# Antibody replacements at a basic site on the ribonuclease P protein

The site on the ribonuclease P protein component from Desulfobulbaceae posed a problem of mixed chemistry. Positively charged lysine and arginine side chains lay among aromatic rings and small alanines, so a binder had to accommodate charge and nonpolar surface side by side.

Target sequence: MLRVTGEFQAVYKAGARYRGNGLTLIILANDLEYSRLGISVSRKVGNAVRRNRIKRLIRETFRLNRELFPHGADVVWAIRPDFNIDNLLDMKRCAAKALAMQSGRRHVSVRATKKNV

Starting antibody Fv: VH: QVQLVQSGAEVKKPGSSVKVSCKASGYTSDDDTYSWVRQAPGQGLEYLGIIMLLIEHTNYNEKFKGRVTITADKSTSTAYMELSSLRSEDTAVYYCARELYGYGEPGDEDLVWGQGTMVTVSS VL: DVVMTQSPLSLPVTLGQPASISCRSSQSLRKSIGNKLLYWFQQRPGQSPRRLIYKGSNRASGVPDRFSGSGSGTDFTLKISRVEAEDVGVYYCMQFLQGQYTFGQGTKLEIK

Backbone model:
């Protein structure tokens, strides 16, 4: 497990973003032979009981579906306030969809004709 | 295309506090970060802290021993830095910076700076 | 404590000649993170800092190709192949280490 320390923050700063409904995955290759999991659940999602249930759901989804994620990577799950998933199947589907959508959806403009000084 | 506009210059007495604002315009994402950096006259750049909006996490330079507080208001796209118990050595230009993230692998992420806010601490 | 040490701190250069600035970190990051969190900034007189290099060696948008960054581990270098008058200013390395950005002291580049 990643901690909220220099390593967690480094993944946040350097990792690739995969945005889904109510969650964002941030993924950075590590130089370990195994993957690590980091979890952030917005306080606005609910009380501590609900947040801890979401964390348990994420841990189980990650454990049971390791093939969805790169080998030897740090994976941070950041849960937004509008998150509303409560089961393993839907969590898996949400994560898989976020990972699949990246190349067809450009949110940051890179067009040469649209820039600020 | 993202621009950061900071609040105006301030003159403060020792022992007081200052709160500098930094408003972003243009496209932004809630997984961006705000960082605050200062530069005393004739000196180099010094990091104050960062707020990572999506994970609701802040981290501060230990030099300031709890004198600095960084917050953000997503509804107005504005970050704030408050420095308390001001001393004359806190006289500096204070900059905000926002790191912008695309999707997927970060390759063209931008770091945008505000124009700076002069804070003068004198009796 | 994390420290970034720049050398030299003052760099007078003749127009058209190359310039080189080194930066050393007091701590090494893991290889997988390495230079991904290392930046170079330029600050022209009276202006805000401008990002030149990110991820150790990538030029930021709008930065001329005469600027290049290299290095890994704890040792990093910024090179300017042919110094121009507009290159006058102070150059900083910066690395995100242990949850904090740390700047080098700055290198003042001047034209002889």
């Amino acid at each position: 497990m990643l901690r909220v320390t220099g390593e967690f923050q480094a993944v946040y700063k350097a990792g690739a973003r995969y945005r889904g409904n109510g969650l964002t995955l941030i993924i950075l290759a590590n130089d370990l032979e195994y993957s690590r999991l980091g979890i952030s659940v917005s306080r606005k999602v609910g009380n501590a009981v609900r947040r801890n249930r979401i964390k348990r759901l994420i841990r189980e989804t990650f454990r049971l579906n390791r093939e969805l994620f790169p080998h030897g990577a740090d994976v941070v799950w950041a849960i937004r306030p509008d998150f509303n998933i409560d089961n393993l199947l839907d969590m898996k589907r949400c994560a898989a969809k976020a990972l699949a959508m990246q190349s067809g959806r450009r949110h940051v403009s890179v067009r040469a004709t649209k820039k600020n000084v | 295309q993202v621009q950061l506009v900071q609040s105006g210059a301030e003159v403060k007495k020792p022992g007081s506090s200052v709160k500098v604002s930094c408003k972003a315009s243009g496209y932004t994402s809630d997984d961006d970060t705000y960082s605050w950096v200062r530069q005393a006259p004739g000196q180099g750049l010094e990091y104050l802290g960062i707020i990572m909006l999506l994970i609701e996490h802040t981290n501060y330079n230990e030099k300031f021993k709890g004198r600095v507080t960084i917050t953000a208001d997503k509804s107005t796209s504005t970050a704030y830095m408050e420095l308390s118990s001001l001393r004359s050595e806190d006289t500096a230009v204070y900059y905000c910076a926002r790191e912008l993230y695309g999707y997927g692998e970060p390759g063209d992420e931008d770091l945008v700076w505000g124009q700076g806010t002069m804070v003068t601490v004198s009796s | 404590d994390v420290v970034m040490t720049q050398s030299p701190l003052s760099l007078p250069v003749t127009l058209g000649q190359p310039a080189s600035i080194s930066c050393r970190s007091s701590q090494s990051l893991r290889k997988s993170i390495g230079n991904k969190l290392l930046y170079w900034f330029q600050q022209r007189p009276g202006q805000s800092p401008r990002r030149l290099i990110y991820k150790g060696s990538n030029r930021a948008s709008g930065v001329p190709d005469r600027f290049s960054g290299s290095g890994s581990g704890t040792d990093f270098t910024l090179k300017i192949s042919r110094v121009e008058a507009e290159d006058v200013g102070v150059y900083y390395c910066m690395q995100f280490l242990q949850g904090q950005y740390t700047f080098g002291q700055g290198t003042k580049l001047e034209i002889k």

All outcomes rested on computed assessments of predicted structures, with nothing measured. Numbering runs sequentially along each chain. Antibody residues are labelled heavy or light, and all others belong to the target. Each round was compared with the parent sequence, the best design up to that point.

## Heavy Y27L + light L37V

Heavy Y27L + light L37V left predicted binding essentially unchanged, and the parent sequence stayed. Light Leu37 in CDR-L1 had rested against Ala10, Lys13 and Ala14, contacts that the shorter valine lost as the pose shifted. Neither residue at heavy position 27 engaged the target steadily. The contacts did not explain why the loss was tolerated.

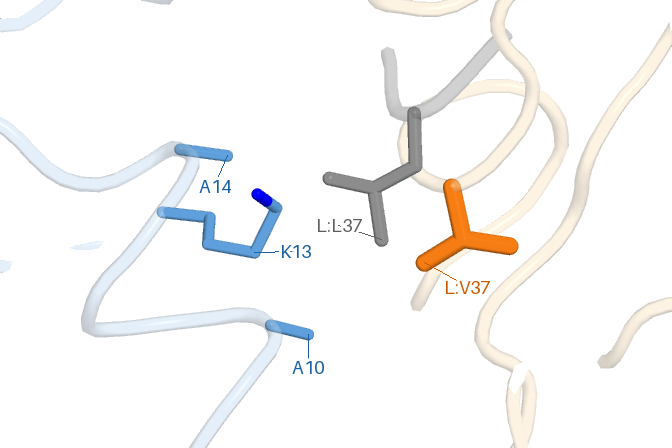
Light L37V beside Ala10, Lys13 and Ala14, with the old side chain gray, the new one orange and target residues blue. Only one of the repeated predictions is pictured each time, with dashes for its possible hydrogen bonds; the text goes by what most predictions agree on, which may be fewer bonds.

## Heavy S29Y + D110E

Predicted binding improved with heavy S29Y + D110E, and both were carried forward. In CDR-H1, serine had only grazed Arg19, whereas tyrosine lay against Arg19 and Arg105, plausibly because aromatic rings pair well with arginine. Heavy Glu110 in CDR-H3 gained a marginal contact with Ser109. The pose also moved, and neither replacement could be credited alone.

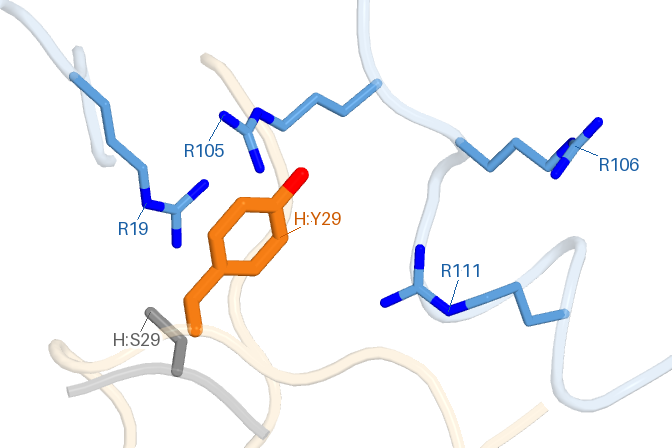
Heavy S29Y with Arg19, Arg105, Arg106 and Arg111.

## Heavy L54Q + G104W

Heavy L54Q + G104W greatly reduced predicted binding and was dropped. Heavy Leu54 in CDR-H2 had nestled among Tyr12, Thr24, Ala78 and Arg80. Glutamine hydrogen-bonded to Thr24 and the Ala78 backbone but lost Tyr12. In CDR-H3, tryptophan leaned on Ala16 and Arg17 without glycine's backbone hydrogen bond to Arg17. Either the added polarity or the added bulk may have displaced the pose.

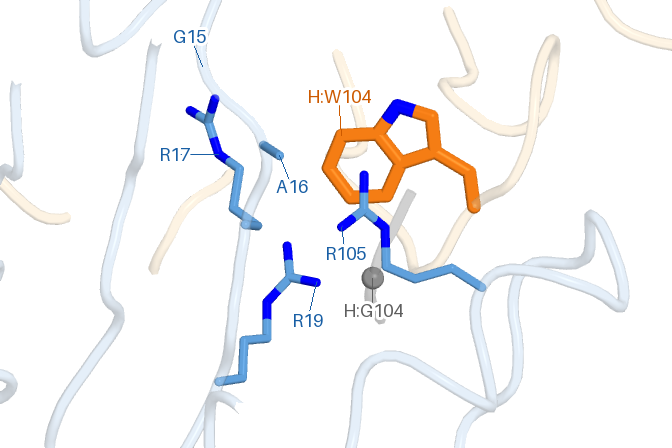
Heavy G104W near Ala16, Arg17 and Arg19, with the old binder laid onto the new pose.

## Heavy L54Y + light F96M

With heavy L54Y + light F96M, predicted binding was sharply reduced, and neither was kept. Of the leucine's partners, heavy Tyr54 retained only Arg80, suggesting that its ring did not fit the same space. Light Met96 in CDR-L3 preserved phenylalanine's contacts with Gln9 and Lys13 and added Ala10. The heavy replacement thus seemed the likelier cause, though it was not isolated.

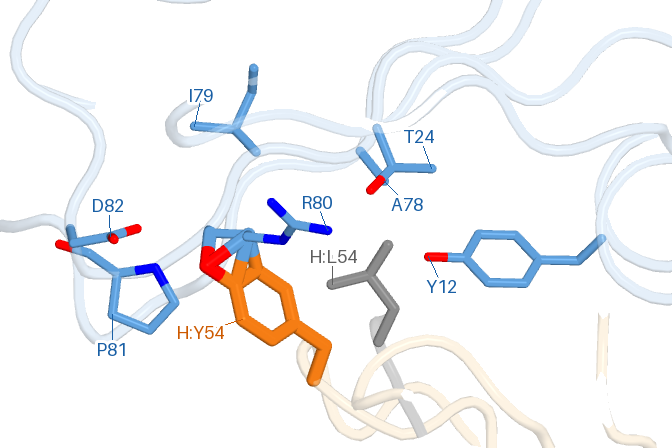
Heavy L54Y with Tyr12, Thr24, Ala78 and Arg80.

## Heavy D32Y

Heavy D32Y improved predicted binding and entered the parent sequence. The aspartate's backbone had hydrogen-bonded to Tyr12, which the new tyrosine hardly reached. In the shifted pose, however, heavy Asp31 traded its backbone bond to Tyr12 for a side-chain one, and heavy Glu56 engaged Ser42. Other contacts were lost, but the benefit may have come from this repositioning.

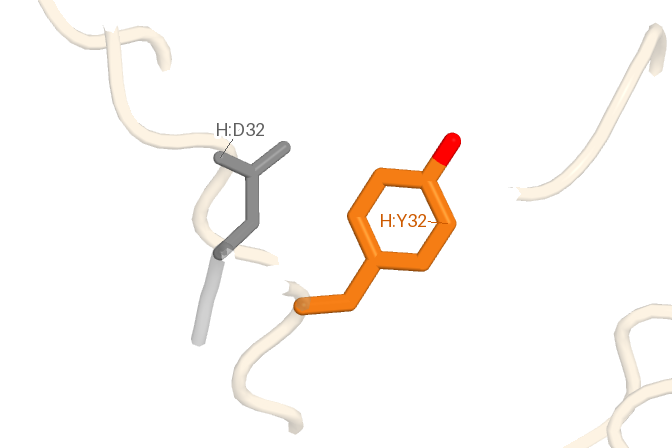
Heavy D32Y, with no target residue close enough to draw.

## Heavy G104A

Heavy G104A reduced predicted binding, so glycine stayed. The backbone hydrogen bond to Arg17 disappeared, alanine found no lasting partner, and heavy Asp31 lost its salt bridge to Arg17 as the pose moved. Glycine probably allowed a loop shape that even a methyl group disturbed.

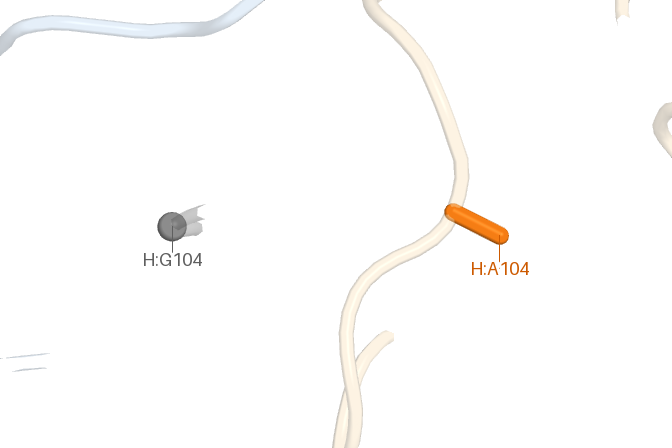
Heavy G104A, with the old binder laid onto the new pose and no target residue within drawing range.

## Light F96D

Predicted binding was greatly reduced by light F96D, which was discarded. Phenylalanine had covered Gln9 and Lys13, but the variant could not be placed reliably, leaving its contacts unknown. A nearby lysine was apparently no substitute for nonpolar packing, which methionine had maintained and a short carboxylate would struggle to supply.

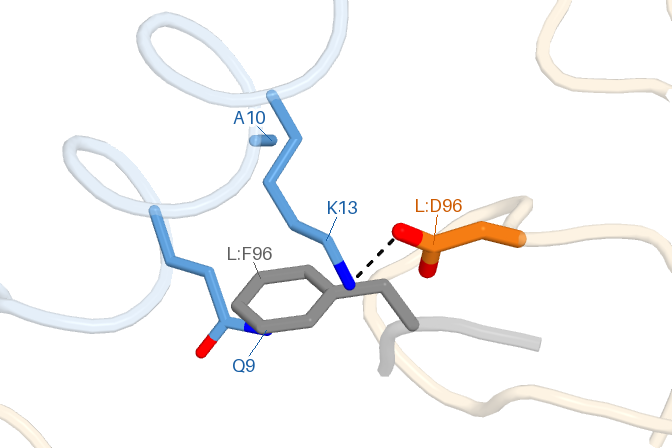
Light F96D with Gln9, Ala10 and Lys13.

## Heavy Y29S

The reversion heavy Y29S strongly reduced predicted binding, and tyrosine was retained. In this parent sequence the ring only brushed Thr113, yet the serine variant yielded no dependable binding arrangement. So faint a contact did not explain so large an effect.

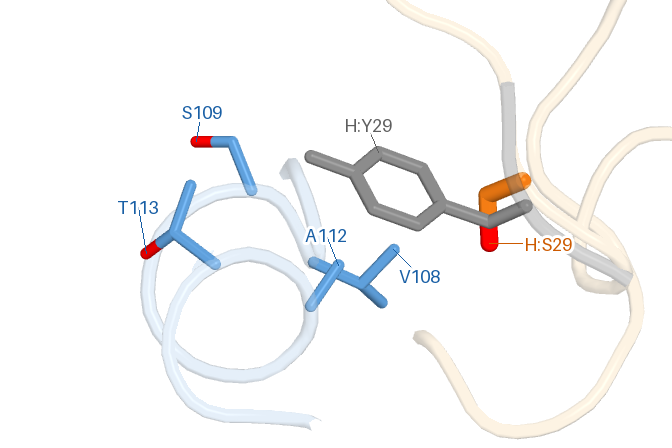
Heavy Y29S near Val108, Ser109 and Thr113, with the variant laid onto the earlier design's pose.

## Heavy Y103N

Heavy Y103N reduced predicted binding and was set aside. The CDR-H3 tyrosine had stretched along Arg17, Tyr18 and Arg19, hydrogen-bonding to the last. Asparagine touched only the target's Gly104, and the neighbouring backbone bond to Arg17 vanished, suggesting a loosened hold on this strand.

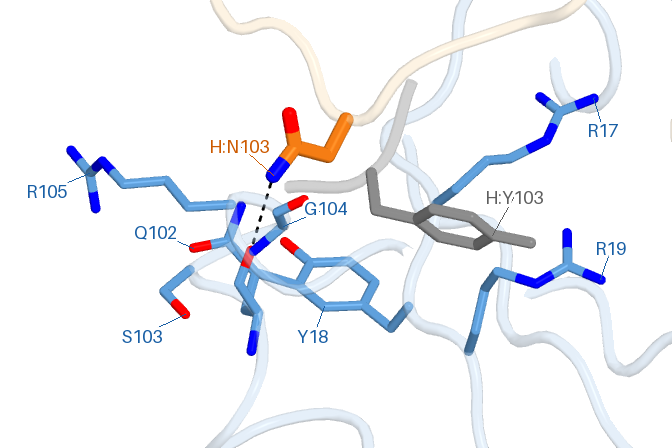
Heavy Y103N with the target's Arg17, Tyr18, Arg19 and Gly104.

## Heavy T33D

With heavy T33D, predicted binding improved, and the variant became the parent sequence. Threonine in CDR-H1 had made only glancing contact with Tyr12 and Lys13. Aspartate sat against Tyr12, hydrogen-bonded to it and formed a salt bridge with Lys13. Its carboxylate appeared well placed to satisfy both neighbours on the target helix.

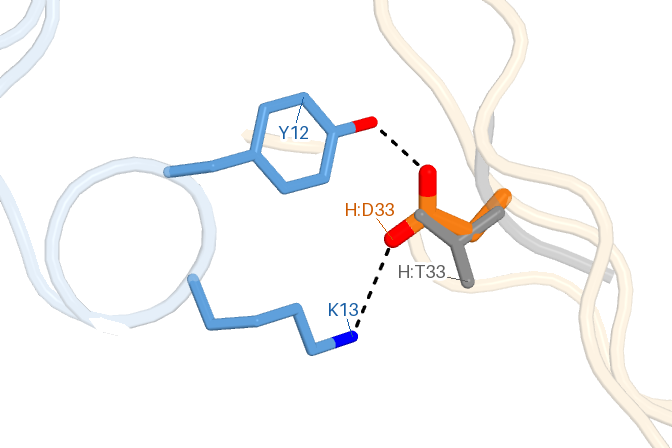
Heavy T33D with Tyr12 and Lys13.

## Heavy Y29S with heavy Asp33 present

Repeating heavy Y29S left predicted binding about unchanged, and the parent sequence kept tyrosine. The ring had now rested on Val108, while serine made no persistent contact. Only heavy T33D distinguished this round from the earlier reversion, so the aspartate's anchoring may have made the tyrosine dispensable.

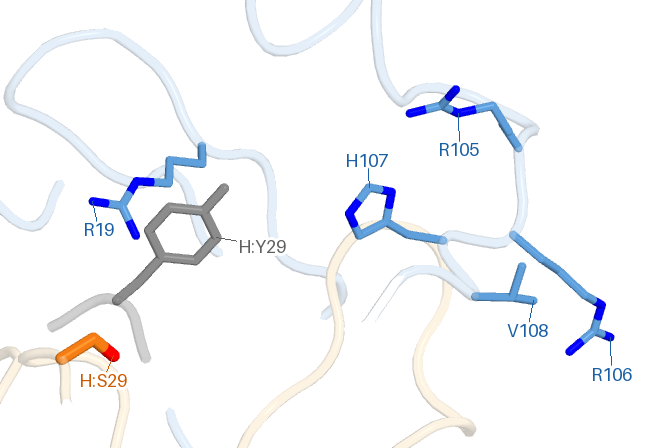
Heavy Y29S with Arg19, Arg105 and Val108.

## Heavy I55L + Y103D

Predicted binding held level with heavy I55L + Y103D, which was not adopted. In CDR-H2, leucine kept isoleucine's contacts with Phe8 and Tyr12 but lost Ser40. Heavy Asp103 exchanged tyrosine's broad strand packing for a salt bridge with Arg19 and contact with the target's Ser103. The charge pair may have compensated for the missing ring.

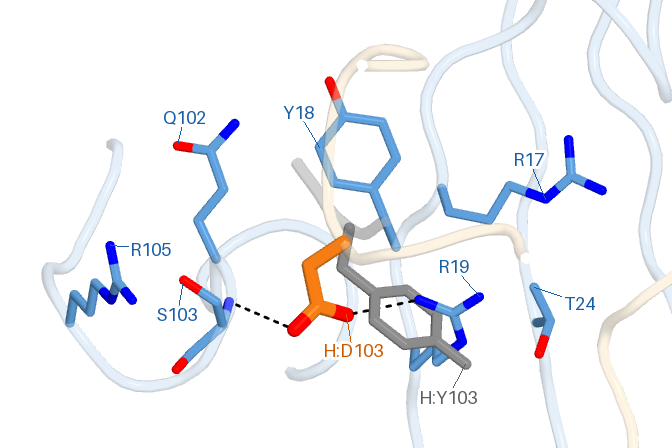
Heavy Y103D with the target's Arg17, Tyr18, Arg19 and Ser103.

## Heavy D108S

Heavy D108S made no appreciable difference to predicted binding and was not kept. The CDR-H3 aspartate had formed a salt bridge with Arg106, whereas serine had no regular partner. That pair possibly contributed little because water competes well for surface charges.

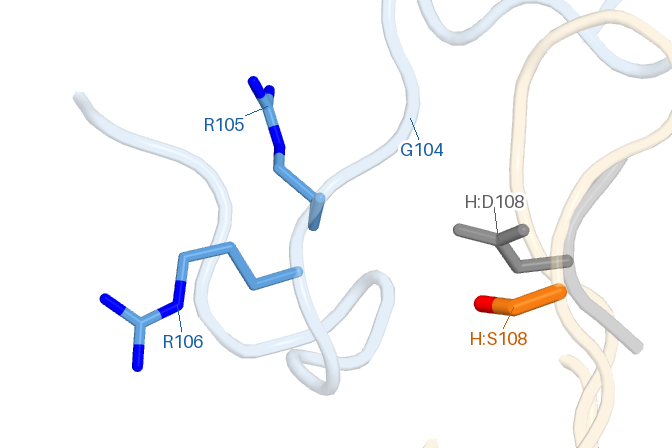
Heavy D108S with the target's Gly104, Arg105 and Arg106.

## Light L38F

After light L38F, predicted binding was effectively unchanged, as was the parent sequence. Neither leucine nor phenylalanine at this CDR-L1 position maintained contact with the target, consistent with a neutral result.

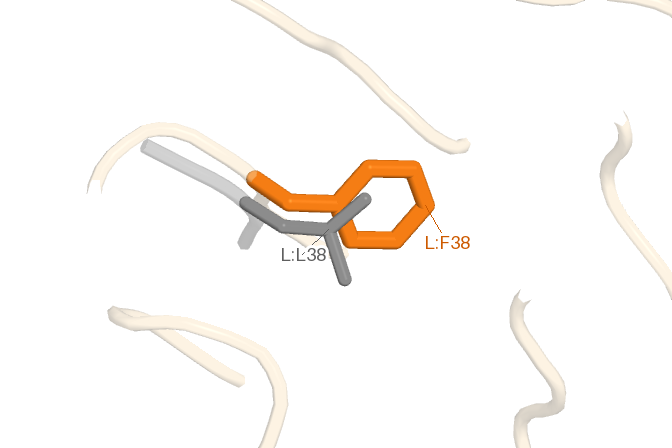
Light L38F, with no target residue near enough to show.

## Heavy I55L + E105S

Heavy I55L + E105S gave much the same predicted binding and was not carried forward. Leucine again held Phe8 and Tyr12 without Ser40, while serine in CDR-H3 gave up glutamate's contact with Ala16. Those contacts were perhaps minor, or offset by new backbone hydrogen bonds to the target's Arg43 and Asp31.

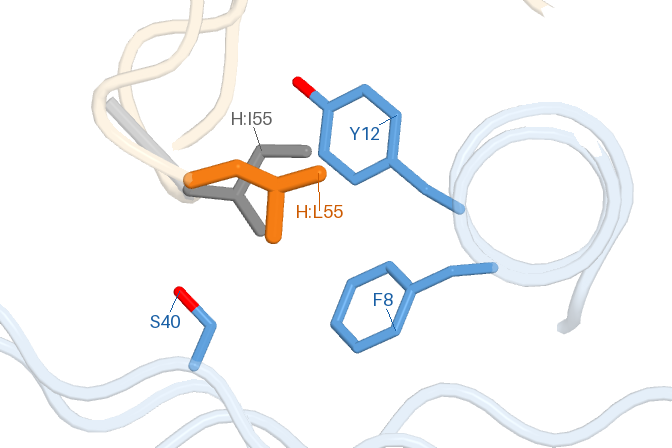
Heavy I55L with Phe8, Tyr12 and Ser40.

## Heavy E105M

Predicted binding remained roughly unchanged with heavy E105M, so glutamate stayed. Methionine lost the Ala16 contact, and heavy Gly104 lost its bond to Arg17, while heavy Tyr103 gained Thr24. Losing that backbone bond was therefore not always costly.

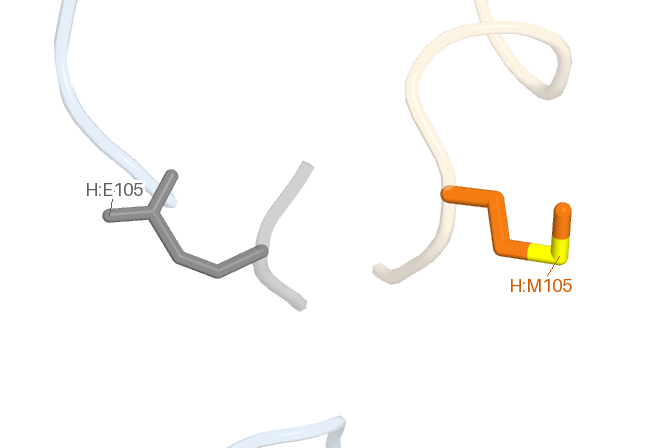
Heavy E105M, with the old binder laid onto the new pose and no target residue close enough to draw.

## Heavy Y103S + E105D

Heavy Y103S + E105D left predicted binding about level, and the parent sequence stood. Serine surrendered the ring's packing but still hydrogen-bonded to Arg19, and aspartate kept glutamate's contact with Ala16. New bonds to Arg19 from heavy Asp31, heavy Tyr101 and heavy Gly102 may have made up the difference.

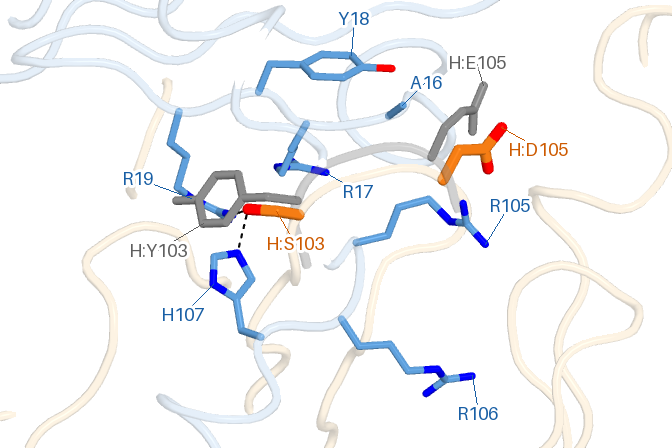
Heavy Y103S + E105D with Ala16, Arg17, Tyr18 and Arg19.

## The resulting design and the target's preferences

The best design carried heavy S29Y + D32Y + T33D + D110E. Its predicted binding was greatly improved over the start, and its interface was modelled with confidence.

Final sequence: VH: QVQLVQSGAEVKKPGSSVKVSCKASGYTYDDYDYSWVRQAPGQGLEYLGIIMLLIEHTNYNEKFKGRVTITADKSTSTAYMELSSLRSEDTAVYYCARELYGYGEPGDEELVWGQGTMVTVSS VL: DVVMTQSPLSLPVTLGQPASISCRSSQSLRKSIGNKLLYWFQQRPGQSPRRLIYKGSNRASGVPDRFSGSGSGTDFTLKISRVEAEDVGVYYCMQFLQGQYTFGQGTKLEIK

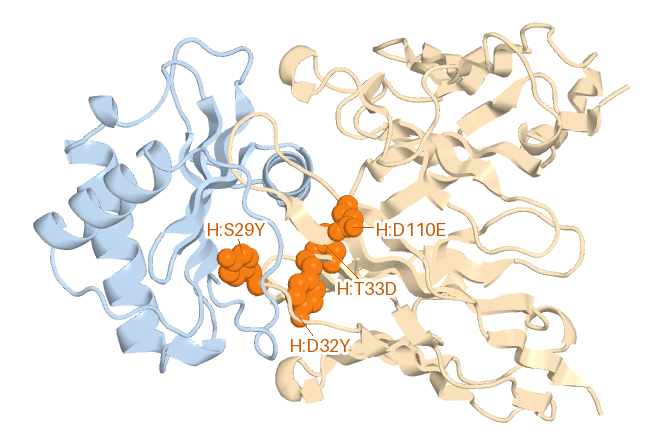
The whole final complex, with the target pale blue, the binder pale orange and side chains that differ from the start as orange spheres.

The predictions favored an interface centred on Tyr12 and Lys13. Aspartate at heavy 33 engaged both, with heavy Glu99 and light Tyr101 also meeting Lys13. Around them, the models favored nonpolar side chains: leucine at heavy 54, isoleucine or leucine at heavy 55, and phenylalanine at light 96. Tyrosine was preferred to aspartate at heavy 32, while its value at heavy 29 depended on the surrounding sequence.

Along the strand from Arg17 to Arg19, the predictions favored glycine at heavy 104 and, apparently, a side chain at heavy 103 that bonded to Arg19. Heavy 105, heavy 108 and light 38 tolerated the replacements tried. The choices to avoid were aspartate at light 96, added bulk at heavy 104, asparagine at heavy 103 in the background tested and, on the evidence of paired replacements only, polar or bulky aromatic residues at heavy 54.